# Antibody substitutions against a Streptomyces peptidase M41 domain-containing protein

The target is a peptidase M41 domain-containing protein from Streptomyces, possibly a single domain of it: MTRRLLAEHEAAHAVVAAHYGQTVDSIRVGQQQGETRYSGTATPREHAAISAAGDLFNRELGTVRYEDFGCGDLADIEREHGLHALWRANRDARAVLVGQRQLVLDLADRLMDTPVLQLG

The starting antibody Fv, with heavy (H:) and light (L:) chains each numbered sequentially: VH: QVQLVQSGAEVKKPGASVKVSCKAFGYIFKNNAIHWVRQAPGQGLEWVGWIVPQFDLARYAQKFQGRVTMTRDTSISTAYMELSRLRSDDTAVYYCARSLGGGGNGPLAYWGQGTMVTVSS VL: DIQMTQSPSSVSASVGDRVTIACQASQSIGYNLNWYQQRPGKAPQLLIYKANTLQSGVPSRFSGSGSGTDFTLTINSLQPEDFATYYCQQEYGATLTFGGGTKLEIK

Here is the predicted structure of the unmutated complex.
Amino acid sequence: MTRRLLAEHEAAHAVVAAHYGQTVDSIRVGQQQGETRYSGTATPREHAAISAAGDLFNRELGTVRYEDFGCGDLADIEREHGLHALWRANRDARAVLVGQRQLVLDLADRLMDTPVLQLG
Amino acid sequence: QVQLVQSGAEVKKPGASVKVSCKAFGYIFKNNAIHWVRQAPGQGLEWVGWIVPQFDLARYAQKFQGRVTMTRDTSISTAYMELSRLRSDDTAVYYCARSLGGGGNGPLAYWGQGTMVTVSS
Amino acid sequence: DIQMTQSPSSVSASVGDRVTIACQASQSIGYNLNWYQQRPGKAPQLLIYKANTLQSGVPSRFSGSGSGTDFTLTINSLQPEDFATYYCQQEYGATLTFGGGTKLEIK
């Protein structure tokens, strides 16, 4: 199930990056790691939301049970500064991904068949 | 004002391929899926598939798997549908249509003028 | 795939009549049903989406109802411009399917 989790994870990064006007250049789903490469002029807050998107989708919106992944309680244990930024990044990513869930799933389906997408 | 403008009518022989284009105006092309829907003379509407231009992501109706390819060129805001190994029962008007929302699903609010493809011996 | 069955295949009616058109899905699709109008020689136009929401510019004499598997389009007080073919379309599954259409003809 690691491949499906990775596919959904990377697809979520790509969808949030695109939402913020970034060009998604490639998406890769390897055996144990994935990568979404994008370019553009995203703000630090937008970059944080893009970074949070993968784990958030896996945790809250995915099709695969993610029992070992820490919930909001683990995020609350982190440094005071990181906790606020992390909470905001998760909130921003959630706002995008809730409305785009089916797009993430369709892109993940594609990545299961074609694990390297060169887009642009 | 959203507008979809399709390429002109085509006459083909069985076994050939056809490529229909759909040029988009009045919105950011990559933001919405483009659907392809056909209508044989005197018949109903039949969904062929969709493409999401932002991700070059396409999904096809089962009936067309292996015969249809949907592509796009974002630099000229144009989507394409190519249908191969044509048969006489592929004779139809082919429409492109834009969804209201992102992704593949959604109501089809904006339609091209249609492209007649005639397949005859 | 989700099959969509429309009935009747055609109906004759007069200006001022009330007409109902039915659409049935082969499985529950919730409210994920759209209606289109197609006038002769023209591309289809979106009429209703999410079973019961009128598209901008659509007259209030059109209404949609239903959920799950059974849906109805109603036209109250039929006008001359309403003589067209009507299609339902599901957007629940990974693919889209249309009903077979209902041709509304002037009596």

All structures and binding effects described here are computed predictions rather than measurements.

## L:Tyr92Ile

What happens when L:Tyr92Ile trades an aromatic ring in CDR-L3 for a smaller, branched side chain? The result is a predicted gain, and this mutant becomes the reference, the design on which further substitutions are made.

Neither residue touches the target steadily. Elsewhere, H:Lys30 gains a hydrogen bond to target Thr23, the H:Gly104 backbone bonds to target Gln100, and L:Ala94 meets target Gln102. Meanwhile H:Trp50 leaves target Asp106, and H:Arg59 loses its salt bridge to target Asp109. The benefit may come from the antibody settling differently on the target.

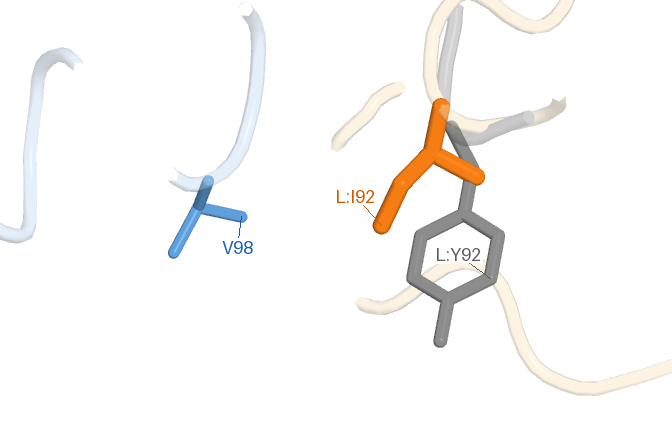
L:Tyr92Ile near target Val98, with the old binder laid onto the new pose, the old side chain gray, the new one orange and the target blue. Only one of the repeated predictions is pictured each time, with dashes for its possible hydrogen bonds; the text goes by what most predictions agree on, which may be fewer bonds.

## H:Asp56Thr

How does removing a negative charge from CDR-H2 with H:Asp56Thr affect binding? It brings a predicted loss, so the reference stands.

Both residues hydrogen-bond to target Arg110 through their backbone, but the mutant lacks the bond between H:Lys30 and target Thr23. Aspartate may help by shaping the loop or by complementing the arginine's positive charge.

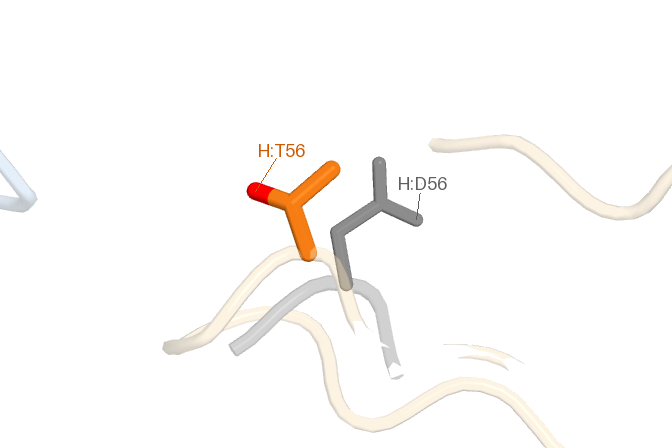
H:Asp56Thr, with no target residue close enough to be drawn.

## H:Asn105Asp

And what of adding a negative charge to CDR-H3 with H:Asn105Asp? Predicted binding is essentially unchanged, and the substitution is not kept.

Asparagine bonds to target Gln100 through its backbone. Aspartate lies against that glutamine and hydrogen-bonds to both it and target His19, while H:Gln54 gains contact with target Thr23. The cost of stripping water from a charged group may offset these additions.

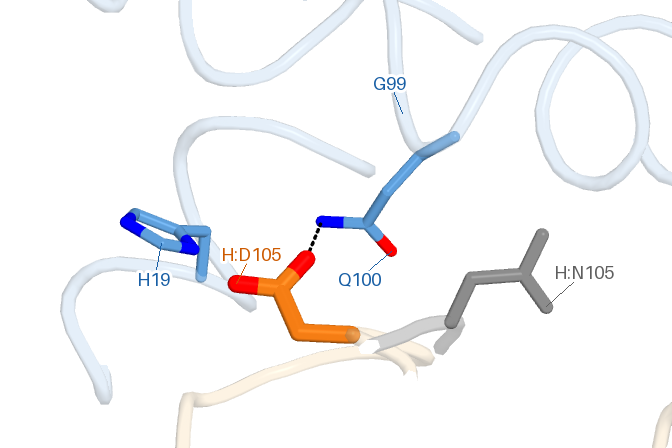
H:Asn105Asp beside target His19, Gly99 and Gln100.

## H:Gln54Tyr

Does CDR-H2 benefit from the aromatic ring of H:Gln54Tyr? No, the mutant shows a predicted loss, and glutamine stays.

Glutamine rests against target Val24 and bonds to its backbone. Tyrosine does the same, and also reaches target Ala18 and the backbone of target Gln22. However, H:Phe55 loses touch with target Val24, and H:Lys30 loses its bond to target Thr23. The ring seems to make its contacts at its neighbors' expense.

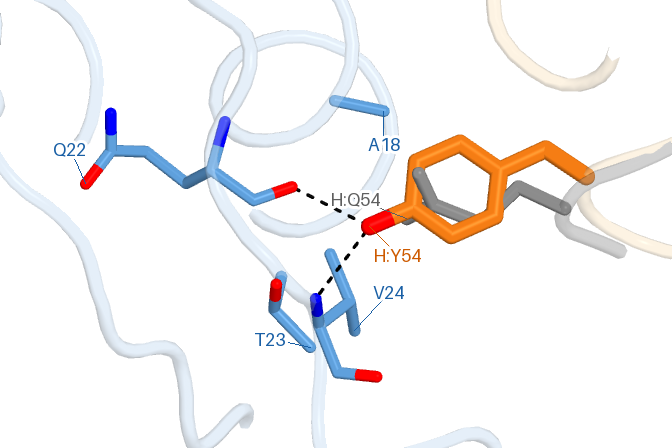
H:Gln54Tyr among target Ala18, Gln22, Thr23 and Val24.

## H:Ser99Thr/H:Gly104Pro

What follows when H:Ser99Thr/H:Gly104Pro puts more constrained residues into CDR-H3? A predicted gain makes this mutant the new reference.

Neither serine nor threonine at H:99 makes a lasting target contact. At H:104, glycine's backbone bond to target Gln100 gives way to a proline ring resting on target Leu103, and H:Gln54 gains a bond to the backbone of target Gln22. Proline plausibly suits the nonpolar leucine and stiffens the loop, but the gain belongs to the pair, since neither substitution is tested alone.

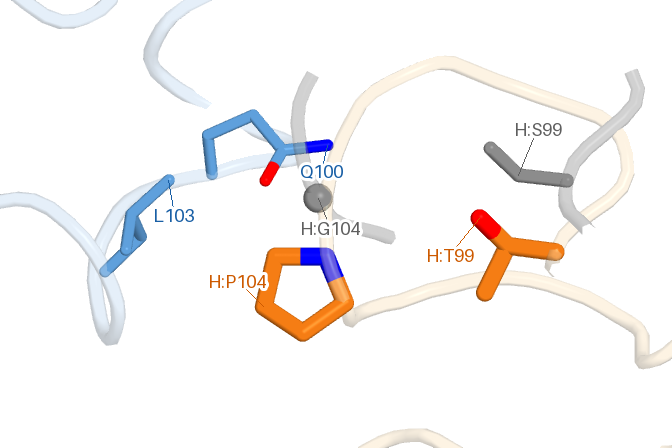
H:Ser99Thr/H:Gly104Pro with target Gln100 and Leu103.

## H:Asn105Asp/H:Ala109Gly

How does this altered loop respond to H:Asn105Asp/H:Ala109Gly? It responds with a predicted loss, and both substitutions are dropped.

H:Asn105 only grazes target Gly99, Gln100 and Gln102, and aspartate grazes just Gly99 and Gln100. Position H:109 has no stable contact in either form. Glycine might loosen the loop, but aspartate was neutral only in an earlier reference, so either could be responsible.

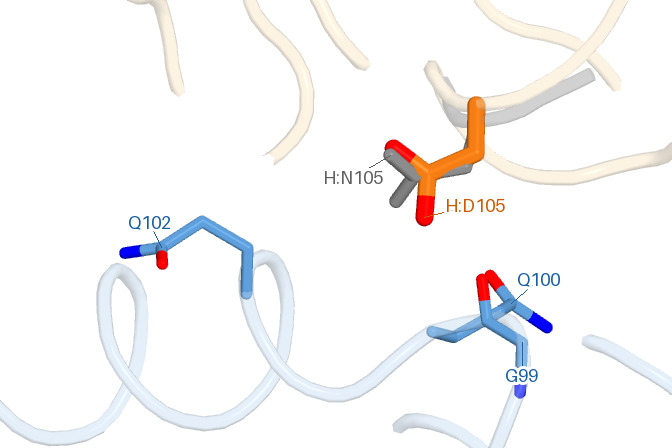
H:Asn105Asp near target Gly99, Gln100 and Gln102.

## H:Asn105Thr

What does a branched polar residue do here, in H:Asn105Thr? The outcome is a predicted loss, so asparagine remains.

Its light contact with target Gly99, Gln100 and Gln102 shrinks to Gly99 alone. Threonine may reach this helix less well, though such faint contacts explain little.

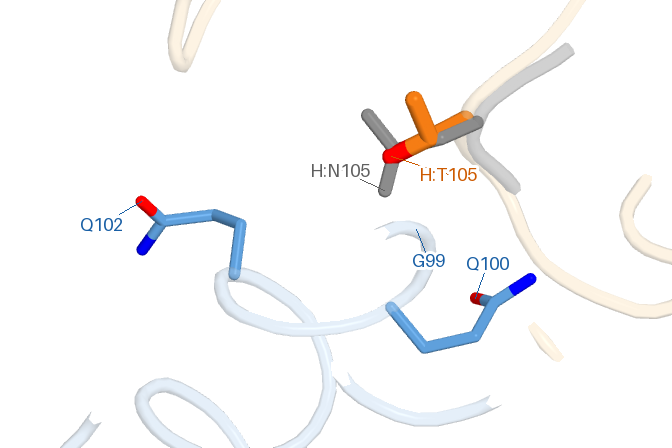
H:Asn105Thr near target Gly99, Gln100 and Gln102.

## H:Asn32Tyr

Is extra bulk in CDR-H1 useful, as supplied by H:Asn32Tyr? It produces a predicted loss and is set aside.

Neither side chain engages the target consistently, so the contacts leave this result unexplained.

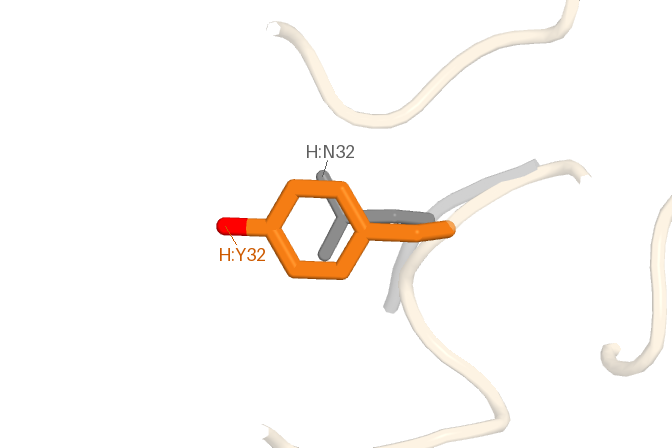
H:Asn32Tyr, with no target residue near enough to appear.

## H:Lys30Thr/H:Asn105Ser

What comes of shortening side chains in CDR-H1 and CDR-H3 with H:Lys30Thr/H:Asn105Ser? The predicted loss is large, and the reference holds.

H:Lys30 lies against target Thr23, and H:Asn105 brushes the helix around target Gln100. Neither replacement holds a contact, and H:Gln54 loses its bond to the backbone of target Gln22. The shorter residues probably fall out of reach, although their shares of the loss cannot be separated.

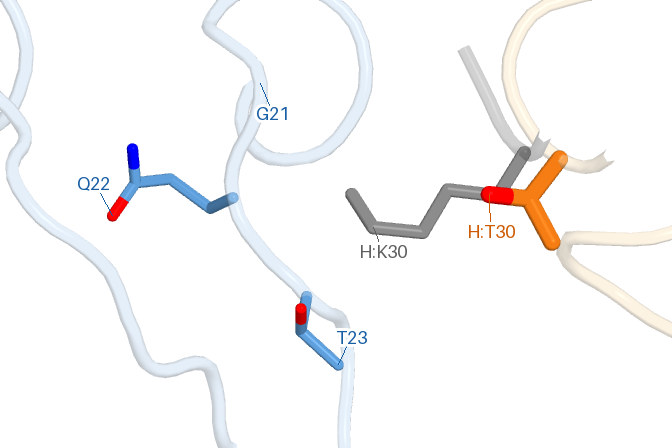
H:Lys30Thr beside target Gly21, Gln22 and Thr23.

## H:Lys30Glu/H:Phe55Leu

How does H:Lys30Glu/H:Phe55Leu fare, pairing a charge reversal with a smaller hydrophobic residue? It suffers a large predicted loss and is not carried forward.

In the reference, H:Lys30 touches target Thr23, while H:Phe55 nestles among target Ala14, Val15, Ala18, Val24, Leu103, Leu107 and Leu119. The mutant cannot be placed reliably on the target, so its contacts are unknown. Leucine may underfill this nonpolar pocket, but the reversed charge could also contribute.

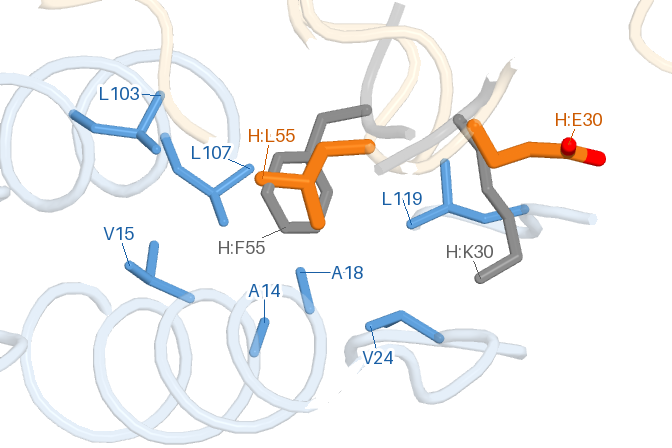
H:Lys30Glu/H:Phe55Leu with target residues including Ala14, Val24, Leu103 and Leu107.

## H:Arg59Lys

Does the kind of positive group in CDR-H2 matter, as tested by H:Arg59Lys? Predicted binding stays about level, and the reference keeps arginine.

Both residues form a salt bridge with target Asp106. Arginine also leans on target Gln102, whereas lysine leans on Asp106 itself, and H:Phe55 loses contact with target Leu103. The preserved charge pairing may be why the exchange is tolerated.

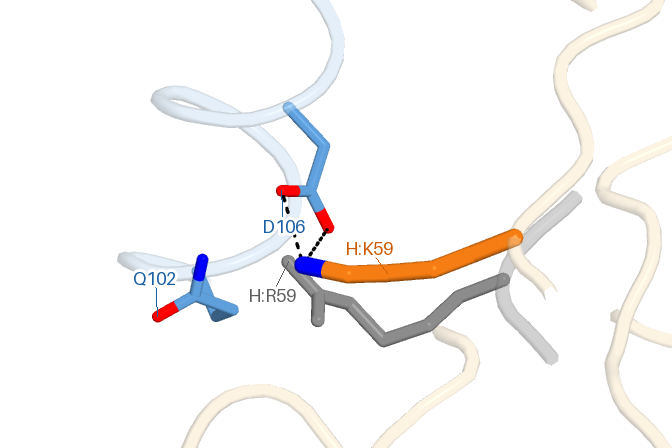
H:Arg59Lys with target Gln102 and Asp106.

## L:Glu91Asp

What is the effect of shortening an acidic side chain in CDR-L3 with L:Glu91Asp? It yields a predicted gain, and the mutant takes over as the reference.

Neither residue has a persistent target contact, so the contacts offer no explanation. An indirect effect on loop shape is possible.

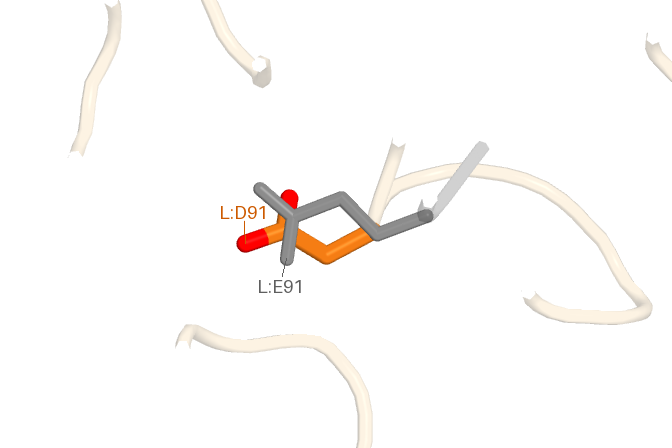
L:Glu91Asp, with no target residue within drawing range.

## H:Trp50Asn

What if H:Trp50Asn replaces a broad ring in CDR-H2 with a small amide? A large predicted loss follows, and tryptophan is retained.

Tryptophan presses against target Leu103, whereas asparagine finds no steady partner. H:Gln54 gains contact with target Ala18 but gives up its packing and hydrogen bond at target Val24, and H:Lys30 loses a bond to the backbone of target Gly21. The ring therefore appears both to cover nonpolar surface and to keep other residues in position.

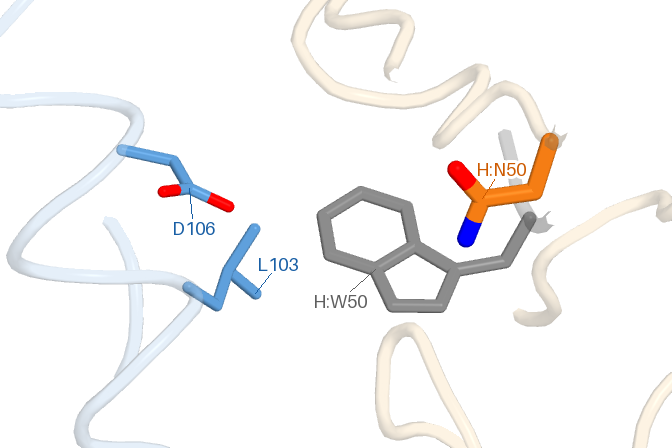
H:Trp50Asn facing target Leu103 and Asp106.

## H:Phe55Tyr/H:Pro104Tyr

How do tyrosines around target Leu103 perform, in H:Phe55Tyr/H:Pro104Tyr? Together they cause a large predicted loss, leaving the reference as it is.

H:Tyr55 bonds to the backbone of target Ala14 and still touches target Leu103, Leu107 and Leu119, but lacks phenylalanine's packing against target Ala14, Val15, Ala18 and Val24. H:Tyr104 keeps proline's contact with target Leu103, adds target Gln100 and Gln102, and bonds to Gln100 through its own backbone. Elsewhere, H:Trp50 leaves target Leu103, and H:Lys30 and H:Gln54 lose their bonds to the target backbone at Gly21 and Val24. A hydroxyl may fit the pocket poorly, or the larger ring at H:104 may displace its neighbors.

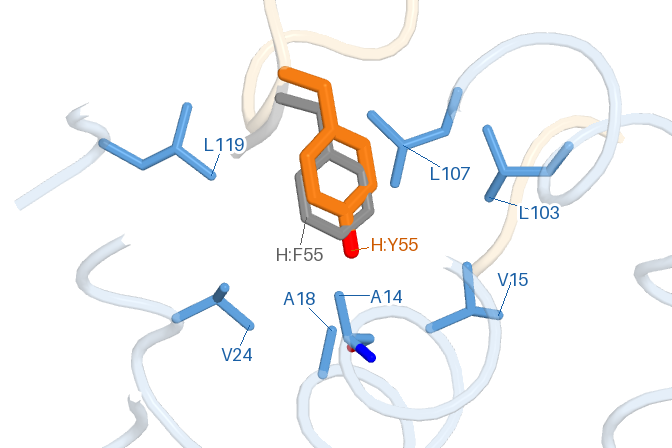
H:Phe55Tyr among target Ala14, Val15, Ala18, Val24, Leu103, Leu107 and Leu119.

## The resulting design and what the target wants

The best design of the series carries H:Ser99Thr/H:Gly104Pro/L:Glu91Asp/L:Tyr92Ile and shows a large predicted gain over the start, with a confidently modelled interface.

Its sequence is: VH: QVQLVQSGAEVKKPGASVKVSCKAFGYIFKNNAIHWVRQAPGQGLEWVGWIVPQFDLARYAQKFQGRVTMTRDTSISTAYMELSRLRSDDTAVYYCARTLGGGPNGPLAYWGQGTMVTVSS VL: DIQMTQSPSSVSASVGDRVTIACQASQSIGYNLNWYQQRPGKAPQLLIYKANTLQSGVPSRFSGSGSGTDFTLTINSLQPEDFATYYCQQDIGATLTFGGGTKLEIK

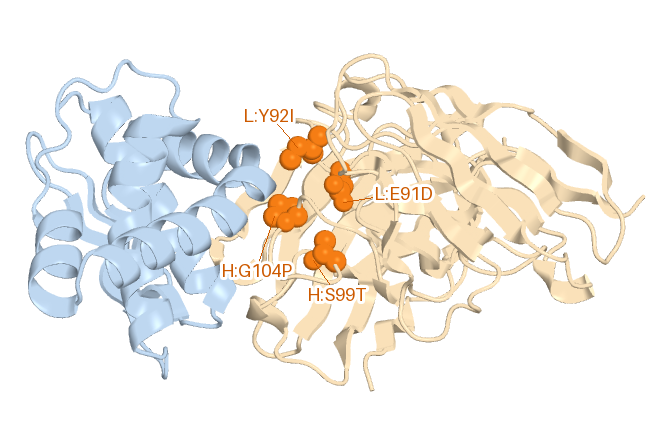
The whole final complex, with the target pale blue, the binder pale orange and side chains that differ from the start as orange spheres.

The predictions favor a nonpolar core: H:Phe55 in the target's hydrophobic pocket, H:Trp50 and H:Pro104 against target Leu103, and H:Leu57 along target Asp106 and Leu107. Around it, they favor long polar side chains at H:30 and H:54 that reach the backbone of target Gly21 and Val24. They also favor arginine or lysine at H:59 opposite target Asp106, and keeping H:Asp56 and H:Asn105, whose backbones bond to target Arg110 and Gln100.

In CDR-L3, the smaller L:Asp91 and L:Ile92 are preferred. In the final model, L:Ile92 touches target Gly99 and L:Ala94 touches target Gln102.

The predictions argue against a small polar residue at H:50, tyrosine at H:32 or H:54, and threonine at H:56 or H:105. Replacing H:Lys30, H:Phe55 or H:Pro104 also looks risky, though that evidence comes only from paired substitutions.